A phenylalanine on a strand of 8-oxo-dGTP diphosphatase from Alphaproteobacteria presents its aromatic ring to a designed 71-residue minibinder. The binding effects and structures described here are computed predictions, not measurements.

Target sequence: MKTVVCVAIVNEDDEILLSQRPPKKHLSGLWEFPGGKVEMGETPENALIREVKEELNIDISQKCIAPLTFSEFDYGDFHLLLLLYICRKWEGNPQSMEKNWLKWVKPNMLRKYAMPPADDALIYSIQDLF

Starting binder: PSREFLRFFKEIAREAKEVNDRMLAMWLNGDPEAVQNQAELRRFIAELAADEGMDRREVRARLRRFRRLAQ

Co-folded model of the target and the binder:
């Protein structure tokens, strides 16, 4: 069982940040909401703040994140619990610190980006906010 | 984790997601306590995911309390 946190980072144009591992050729990986695994002894909120700093080099305050929804999925090799937050305010400019492709996407365009099943299940709840 | 635990976890997670979504709707309609209740519910689910040994009757009792907060 893995617990993962992720975040819908929303800019002033109501676009949401997606992240994708870069393909070597024309093959591309799946898009996902930024985030990562919750470590032993770590709160989900602190895990999110740490992971977003590591991946995007932005600073998020716990006061500026809010819980939205969550999903769970059985990938066979492991069972995933995916906890979604929303964030509209941060310090710094999002940068790809792990060589992922980053893209700002309008909520109504989210379904055009191939995502893992657990992430895909979050889209409806995100779209309802706009 | 055992197959029995995964079945139990899926049952609890499905019910908890219904409660979470009601709390989210309450928050969006101006209930300031709903967001804190939602955060506590999510910590509870994460705790269950990390501890297969949690007492199932107590897990269900905690979920019932969250469900009451979402009414």

That phenylalanine is the target's Phe70, and the binder lays its first and second helices across the surrounding surface. Each variant makes one replacement in the baseline, the best binder so far, which changes only when a variant improves on it.

Problem: Does Asn20 to His, in the first helix, leave predicted binding intact?

Solution: No, it impairs it. Asn20 hydrogen-bonds to the backbone of target Leu68 and rests against Phe70. Histidine touches both, plus Thr69, but that bond disappears, as does one from binder Gln38 to the target's Pro67 backbone. The ring may be too bulky so near the strand.

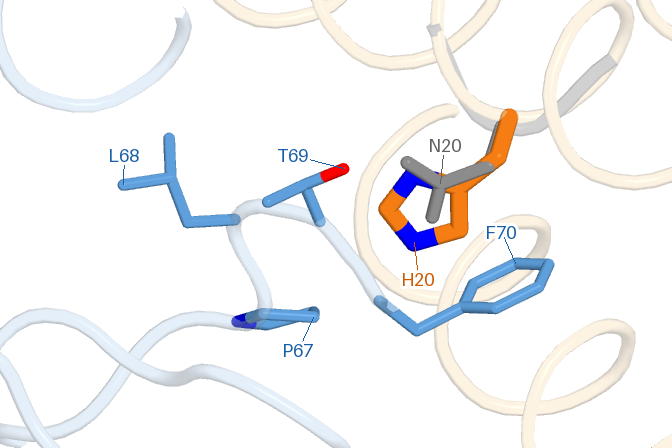
Asn20 to His beside Leu68, Thr69 and Phe70, with the old side chain gray, the new one orange and target residues blue. Each close-up shows one of several predicted models, with close polar atoms joined by dashes; the description keeps to bonds found in a majority of the models.

Problem: Does Lys17 to Trp, in the first helix, reduce predicted affinity?

Solution: Yes, sharply. Lys17 lies against target Phe70, whereas the tryptophan variant cannot be placed reliably on the target. A rigid double ring may not fit where a flexible chain does.

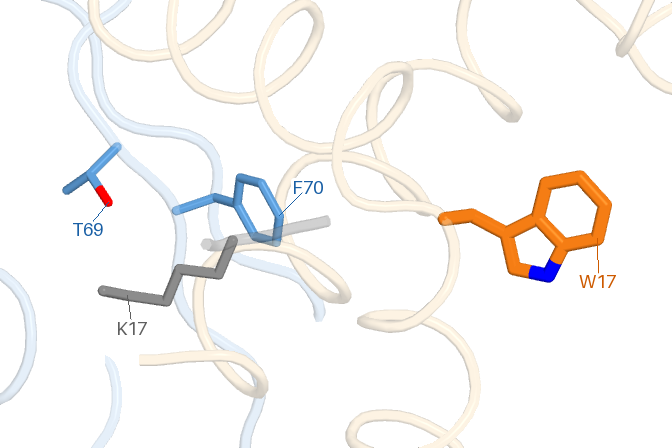
Lys17 to Trp, overlaid on the earlier pose, near target Thr69 and Phe70.

Problem: True or false: Ala39 to Lys, in the second helix, gives looser predicted binding than the baseline.

Solution: False; it is tighter. Alanine only grazes target Pro67. Lysine lies against that ring and hydrogen-bonds to the backbone of target Gln62, so its reach and polar tip probably both help. Lys39 joins the baseline.

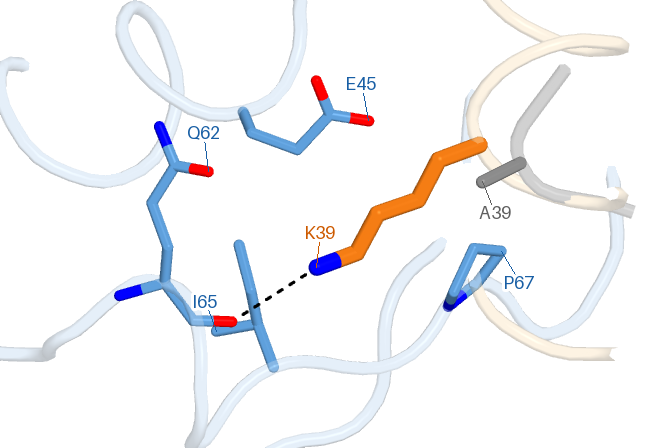
Ala39 to Lys among target Glu45, Gln62, Ile65 and Pro67.

Problem: Good or bad for predicted binding: Ala46 to Leu, in the second helix?

Solution: Neither. Alanine skims target Thr3, Pro44, Leu81 and Leu83. Leucine settles against Thr3, Pro44 and Leu83, while binder Phe9 loses target Glu72. There seems to be room here, but no net reward for filling it.

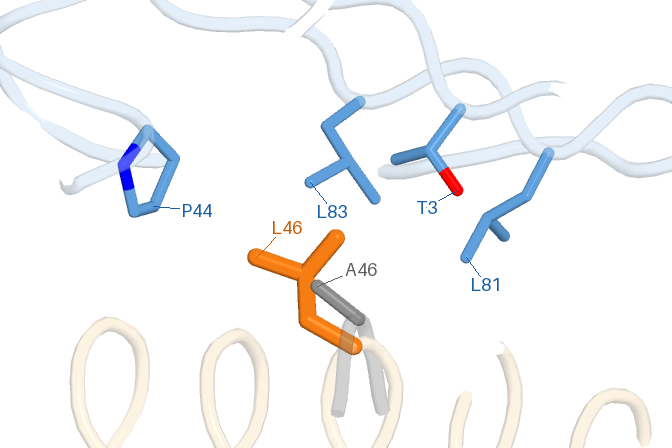
Ala46 to Leu with target Thr3, Pro44, Leu81 and Leu83.

Problem: Report the expected binding outcome of Val35 to Phe, in the second helix.

Solution: Likely much weaker than the baseline. Valine lightly touches target Pro67, and with phenylalanine no dependable binding arrangement emerges. The space may be too shallow for an aromatic ring.

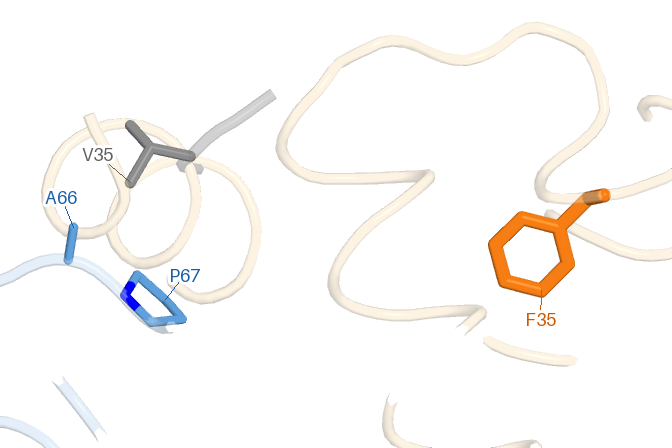
Val35 to Phe, overlaid on the earlier pose, beside target Ala66 and Pro67.

Problem: Is predicted binding lower or higher after Ala46 to Glu, in the second helix?

Solution: Lower. Of alanine's target neighbours, glutamate engages only Leu83. Binder Asn20 and Gln38 gain hydrogen bonds, but Phe5, Phe9 and Trp27 lose contact with target Met1, Leu81 and Ala66, respectively. Since leucine is tolerated, the likely trouble is charge in a largely nonpolar spot.

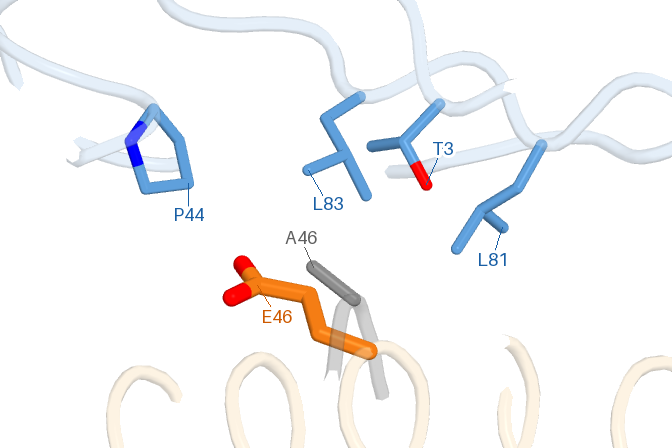
Ala46 to Glu near target Thr3, Pro44, Leu81 and Leu83.

Problem: Does Ala46 to Thr preserve predicted binding?

Solution: Yes, essentially untouched. Threonine brushes the same target residues as alanine, and binder Phe5 leaves target Met1 at no evident cost. This second-helix position apparently accepts a range of uncharged side chains. The baseline keeps alanine.

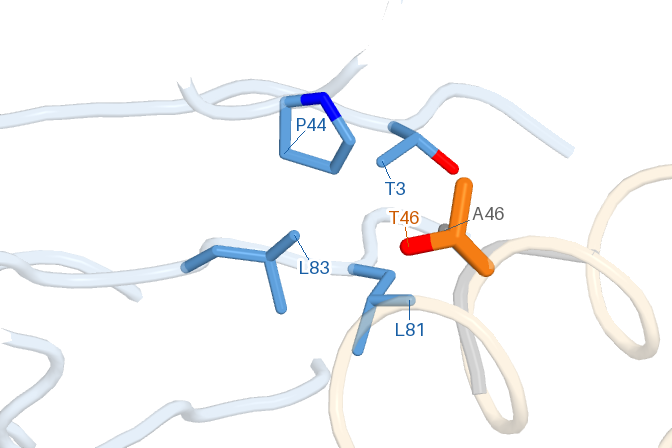
Ala46 to Thr facing target Thr3, Pro44, Leu81 and Leu83.

Problem: Does Asp21 to Gln, in the first helix, reduce predicted affinity?

Solution: Yes, greatly. Aspartate grazes target Thr69, while glutamine brushes Leu68, Ile86 and Leu129 as the binder shifts. Binder Phe5, Lys10 and Asn20 come away from target Met1, His79 and Phe70, respectively. Either the added length or the lost charge could be unsettling the helix's position.

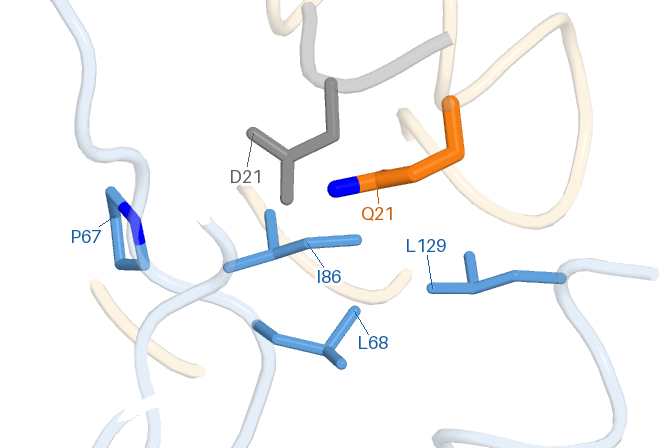
Asp21 to Gln, with the old binder overlaid on the new pose, near target Leu68, Ile86 and Leu129.

Problem: True or false: Pro1 to Ala, at the binder's tip, gives looser predicted binding than the baseline.

Solution: False; the two are roughly equal. Proline's faint touch on target Met1 gives way to no lasting contact. Binder Phe5 also leaves Met1, while Arg43 gains target Thr43. The proline ring seems to contribute little.

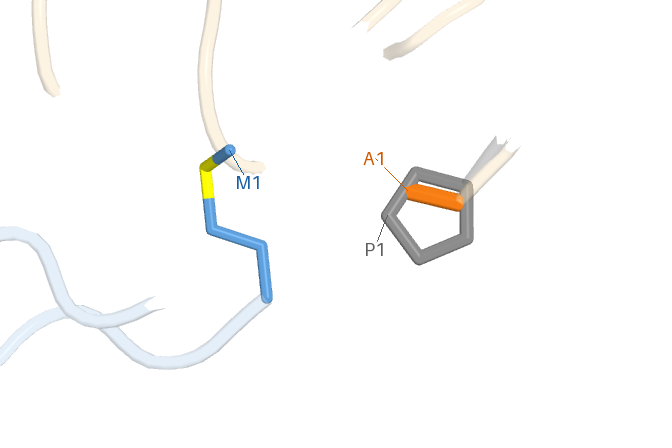
Pro1 to Ala near target Met1.

Problem: Good or bad for predicted binding: Lys17 to Glu, in the first helix?

Solution: Bad. Glutamate still lies against target Phe70, and binder Phe5 loses Met1, as it does in harmless variants. The contacts explain little, though an acid may be unwelcome on a strand that carries the target's Glu72.

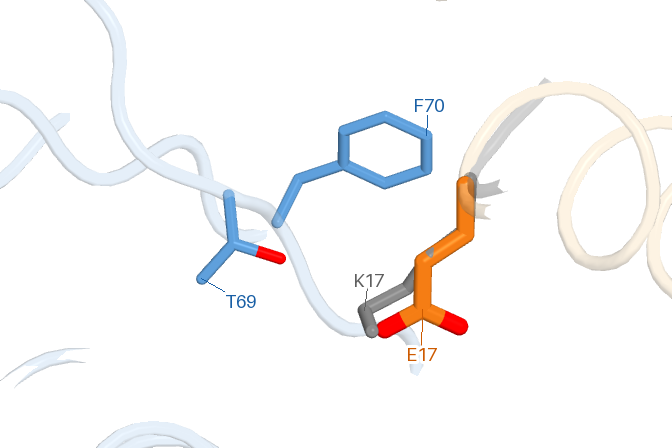
Lys17 to Glu beside target Thr69 and Phe70.

Problem: Report the expected binding outcome of Lys17 to Pro.

Solution: Likely severely impaired. Where lysine leans on target Phe70, proline leaves the binder without a trustworthy placement. Proline lacks the backbone hydrogen that helical bonding needs, so it probably distorts the first helix.

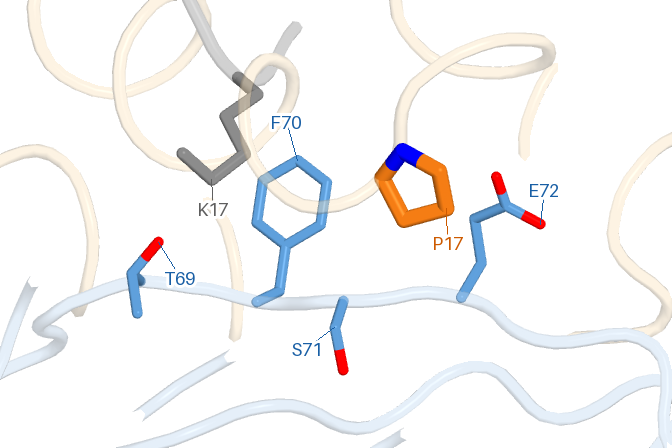
Lys17 to Pro, overlaid on the earlier pose, along target Thr69, Phe70, Ser71 and Glu72.

Problem: Is predicted binding lower or higher after Ile45 to Thr, in the second helix?

Solution: Lower. Both side chains meet target Leu81, and binder Arg43 gains target Pro44. Threonine is smaller and more polar, however, and probably covers this hydrophobic patch less well.

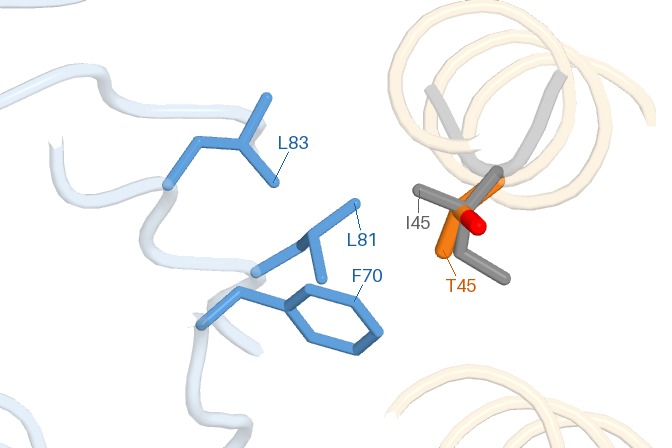
Ile45 to Thr against target Phe70, Leu81 and Leu83.

Problem: Does Pro1 to Tyr, at the binder's tip, leave predicted binding intact?

Solution: No, it impairs it badly. Tyrosine makes fuller contact with target Met1 than proline does, while binder Phe5 loses Met1 and Phe9 loses target Glu72. Both losses also occur in harmless variants, so the size of the drop is unexplained.

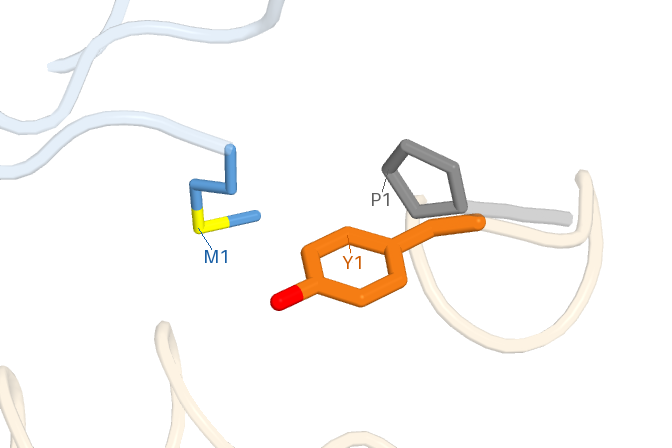
Pro1 to Tyr beside target Met1.

Problem: Does Ala13 to Leu, in the first helix, reduce predicted affinity?

Solution: No, it raises it. Alanine scarcely reaches target Phe70 and Glu72, but leucine fits against both and Leu81. Binder Arg42 and Ile45 also gain Phe70, and Ile45 gains Leu83. Leucine seems to complete a hydrophobic cluster, outweighing contacts lost by binder Phe5, Phe9 and Lys10. The baseline now has Leu13 and Lys39.

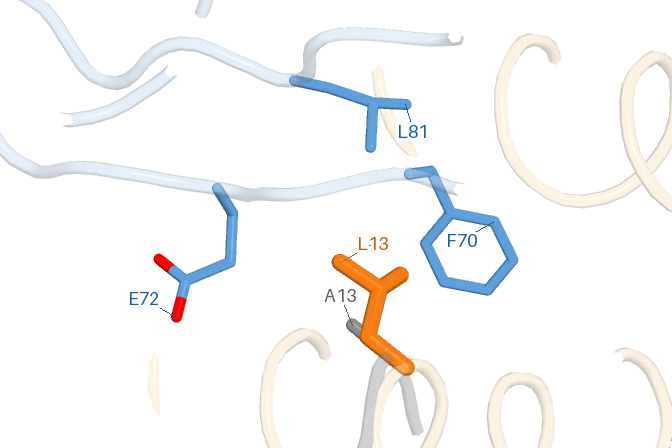
Ala13 to Leu among target Phe70, Glu72 and Leu81.

Problem: True or false: Gln38 to Met, in the second helix, gives looser predicted binding than the baseline.

Solution: False; it is tighter. Glutamine touches target Pro67 and hydrogen-bonds to its backbone. Methionine keeps the touch without the bond, and binder Arg42 leaves target Thr69. The bond is evidently dispensable, but these contacts do not account for the gain. Met38 is carried forward.

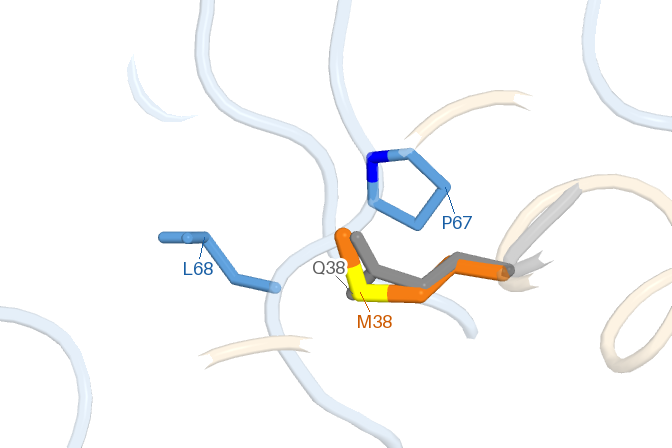
Gln38 to Met beside target Pro67 and Leu68.

Problem: Good or bad for predicted binding: Met38 to Asn?

Solution: Neither. Asparagine also rests on target Pro67, and binder Lys39 gains a hydrogen bond to the target's Ile65 backbone. With a polar residue doing as well, hydrophobicity alone is unlikely to explain methionine's edge over glutamine. Met38 stays.

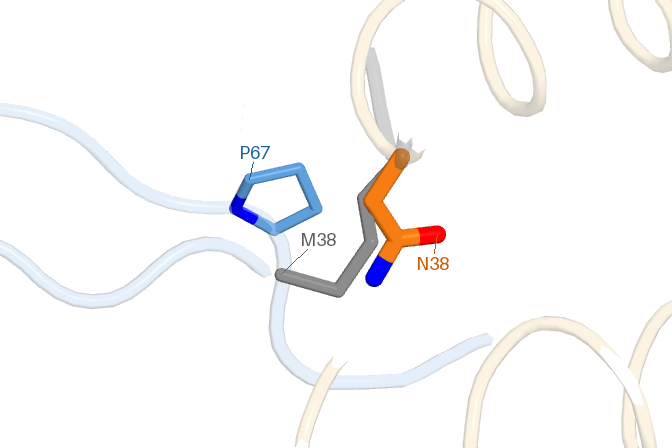
Met38 to Asn against target Pro67.

Problem: Report the expected binding outcome of Ile45 to Tyr, in the second helix.

Solution: Likely far weaker than the baseline. Like isoleucine, tyrosine meets target Phe70, Leu81 and Leu83. Binder Lys17 and Arg42 gain hydrogen bonds, but Asn20 and Arg42 lose their hold on Phe70. The large ring may crowd the cluster, which extra hydrogen bonds do not make up for.

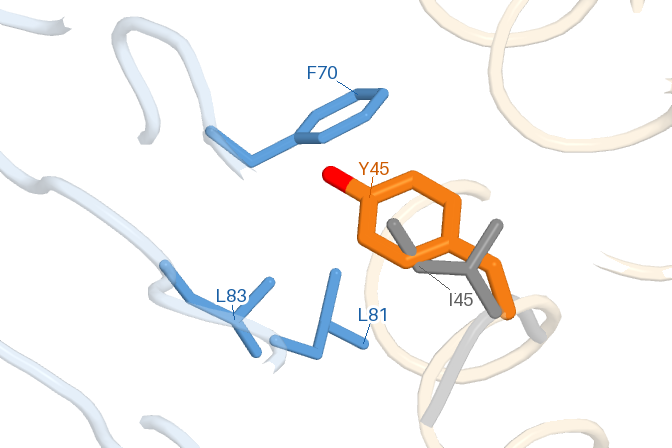
Ile45 to Tyr among target Phe70, Leu81 and Leu83.

Problem: Is predicted binding lower or higher after Asn20 to Ser, in the first helix?

Solution: Essentially the same. Serine gives up the hydrogen bond to target Leu68 and only skims Leu68 and Phe70, while binder Lys39 gains target Ile65. This suggests that histidine's earlier cost comes more from bulk than from losing that bond. Asn20 remains.

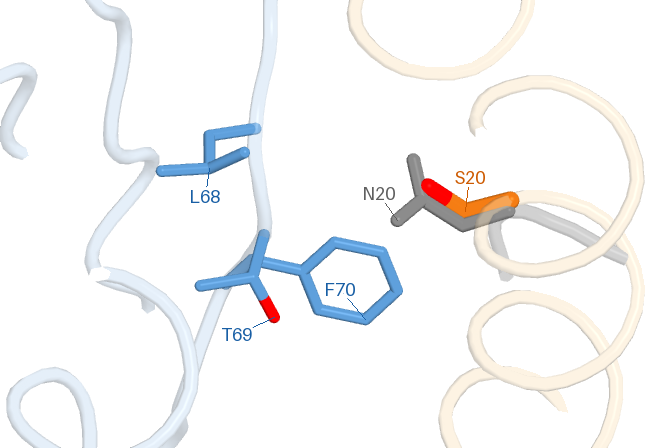
Asn20 to Ser near target Leu68, Thr69 and Phe70.

Problem: Does Leu6 to Glu, early in the first helix, leave predicted binding intact?

Solution: No, it weakens it. Leucine rests against target His79, whereas glutamate brings a negative charge close to target Asp74, where repulsion is likely. Binder Lys17 also loses its hydrogen bond to the target's Phe70 backbone, and Val35 leaves target Ala66.

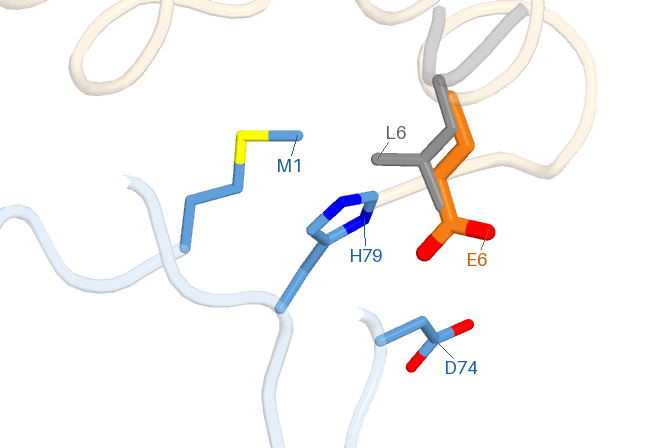
Leu6 to Glu near target Met1, Asp74 and His79.

The best design overall combines Ala13 to Leu, Gln38 to Met and Ala39 to Lys. It is predicted to bind far better than the starting binder, with a confidently modelled interface.

Final binder: PSREFLRFFKEILREAKEVNDRMLAMWLNGDPEAVQNMKELRRFIAELAADEGMDRREVRARLRRFRRLAQ

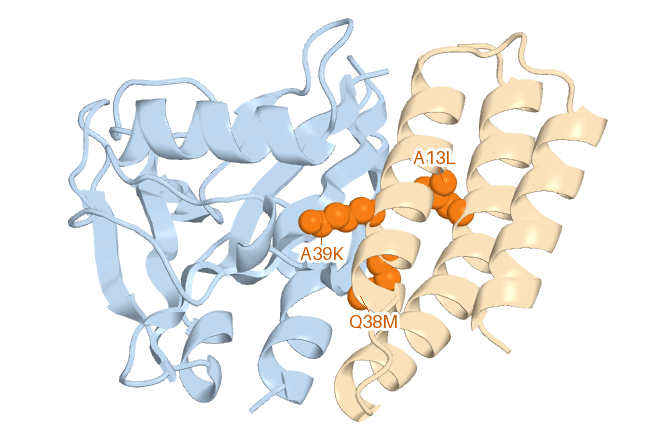
The whole final complex, with the target pale blue, the binder pale orange and the side chains that differ from the start as orange spheres.

The predictions favor covering the target's Phe70, Leu81 and Leu83 with medium-sized aliphatic side chains, namely binder Leu13 and Ile45. Beside them, Lys17 lies against Phe70 and bonds to its backbone, while Leu6 covers target His79. Around target Pro67, they favor methionine or asparagine at binder position 38 and a long lysine at 39, which reaches the target's Gln62 backbone. Binder Phe9, Leu24, Trp27, Arg42 and the salt bridge from Arg43 to target Glu45 also support the modelled interface, though no variant tests them.

Binder position 20 suits a small polar residue, position 46 an uncharged one, and position 21 its original aspartate rather than glutamine. The predictions disfavor aromatic rings at binder positions 1, 17, 20, 35 and 45, glutamate at 6, 17 and 46, proline at 17, and threonine at 45.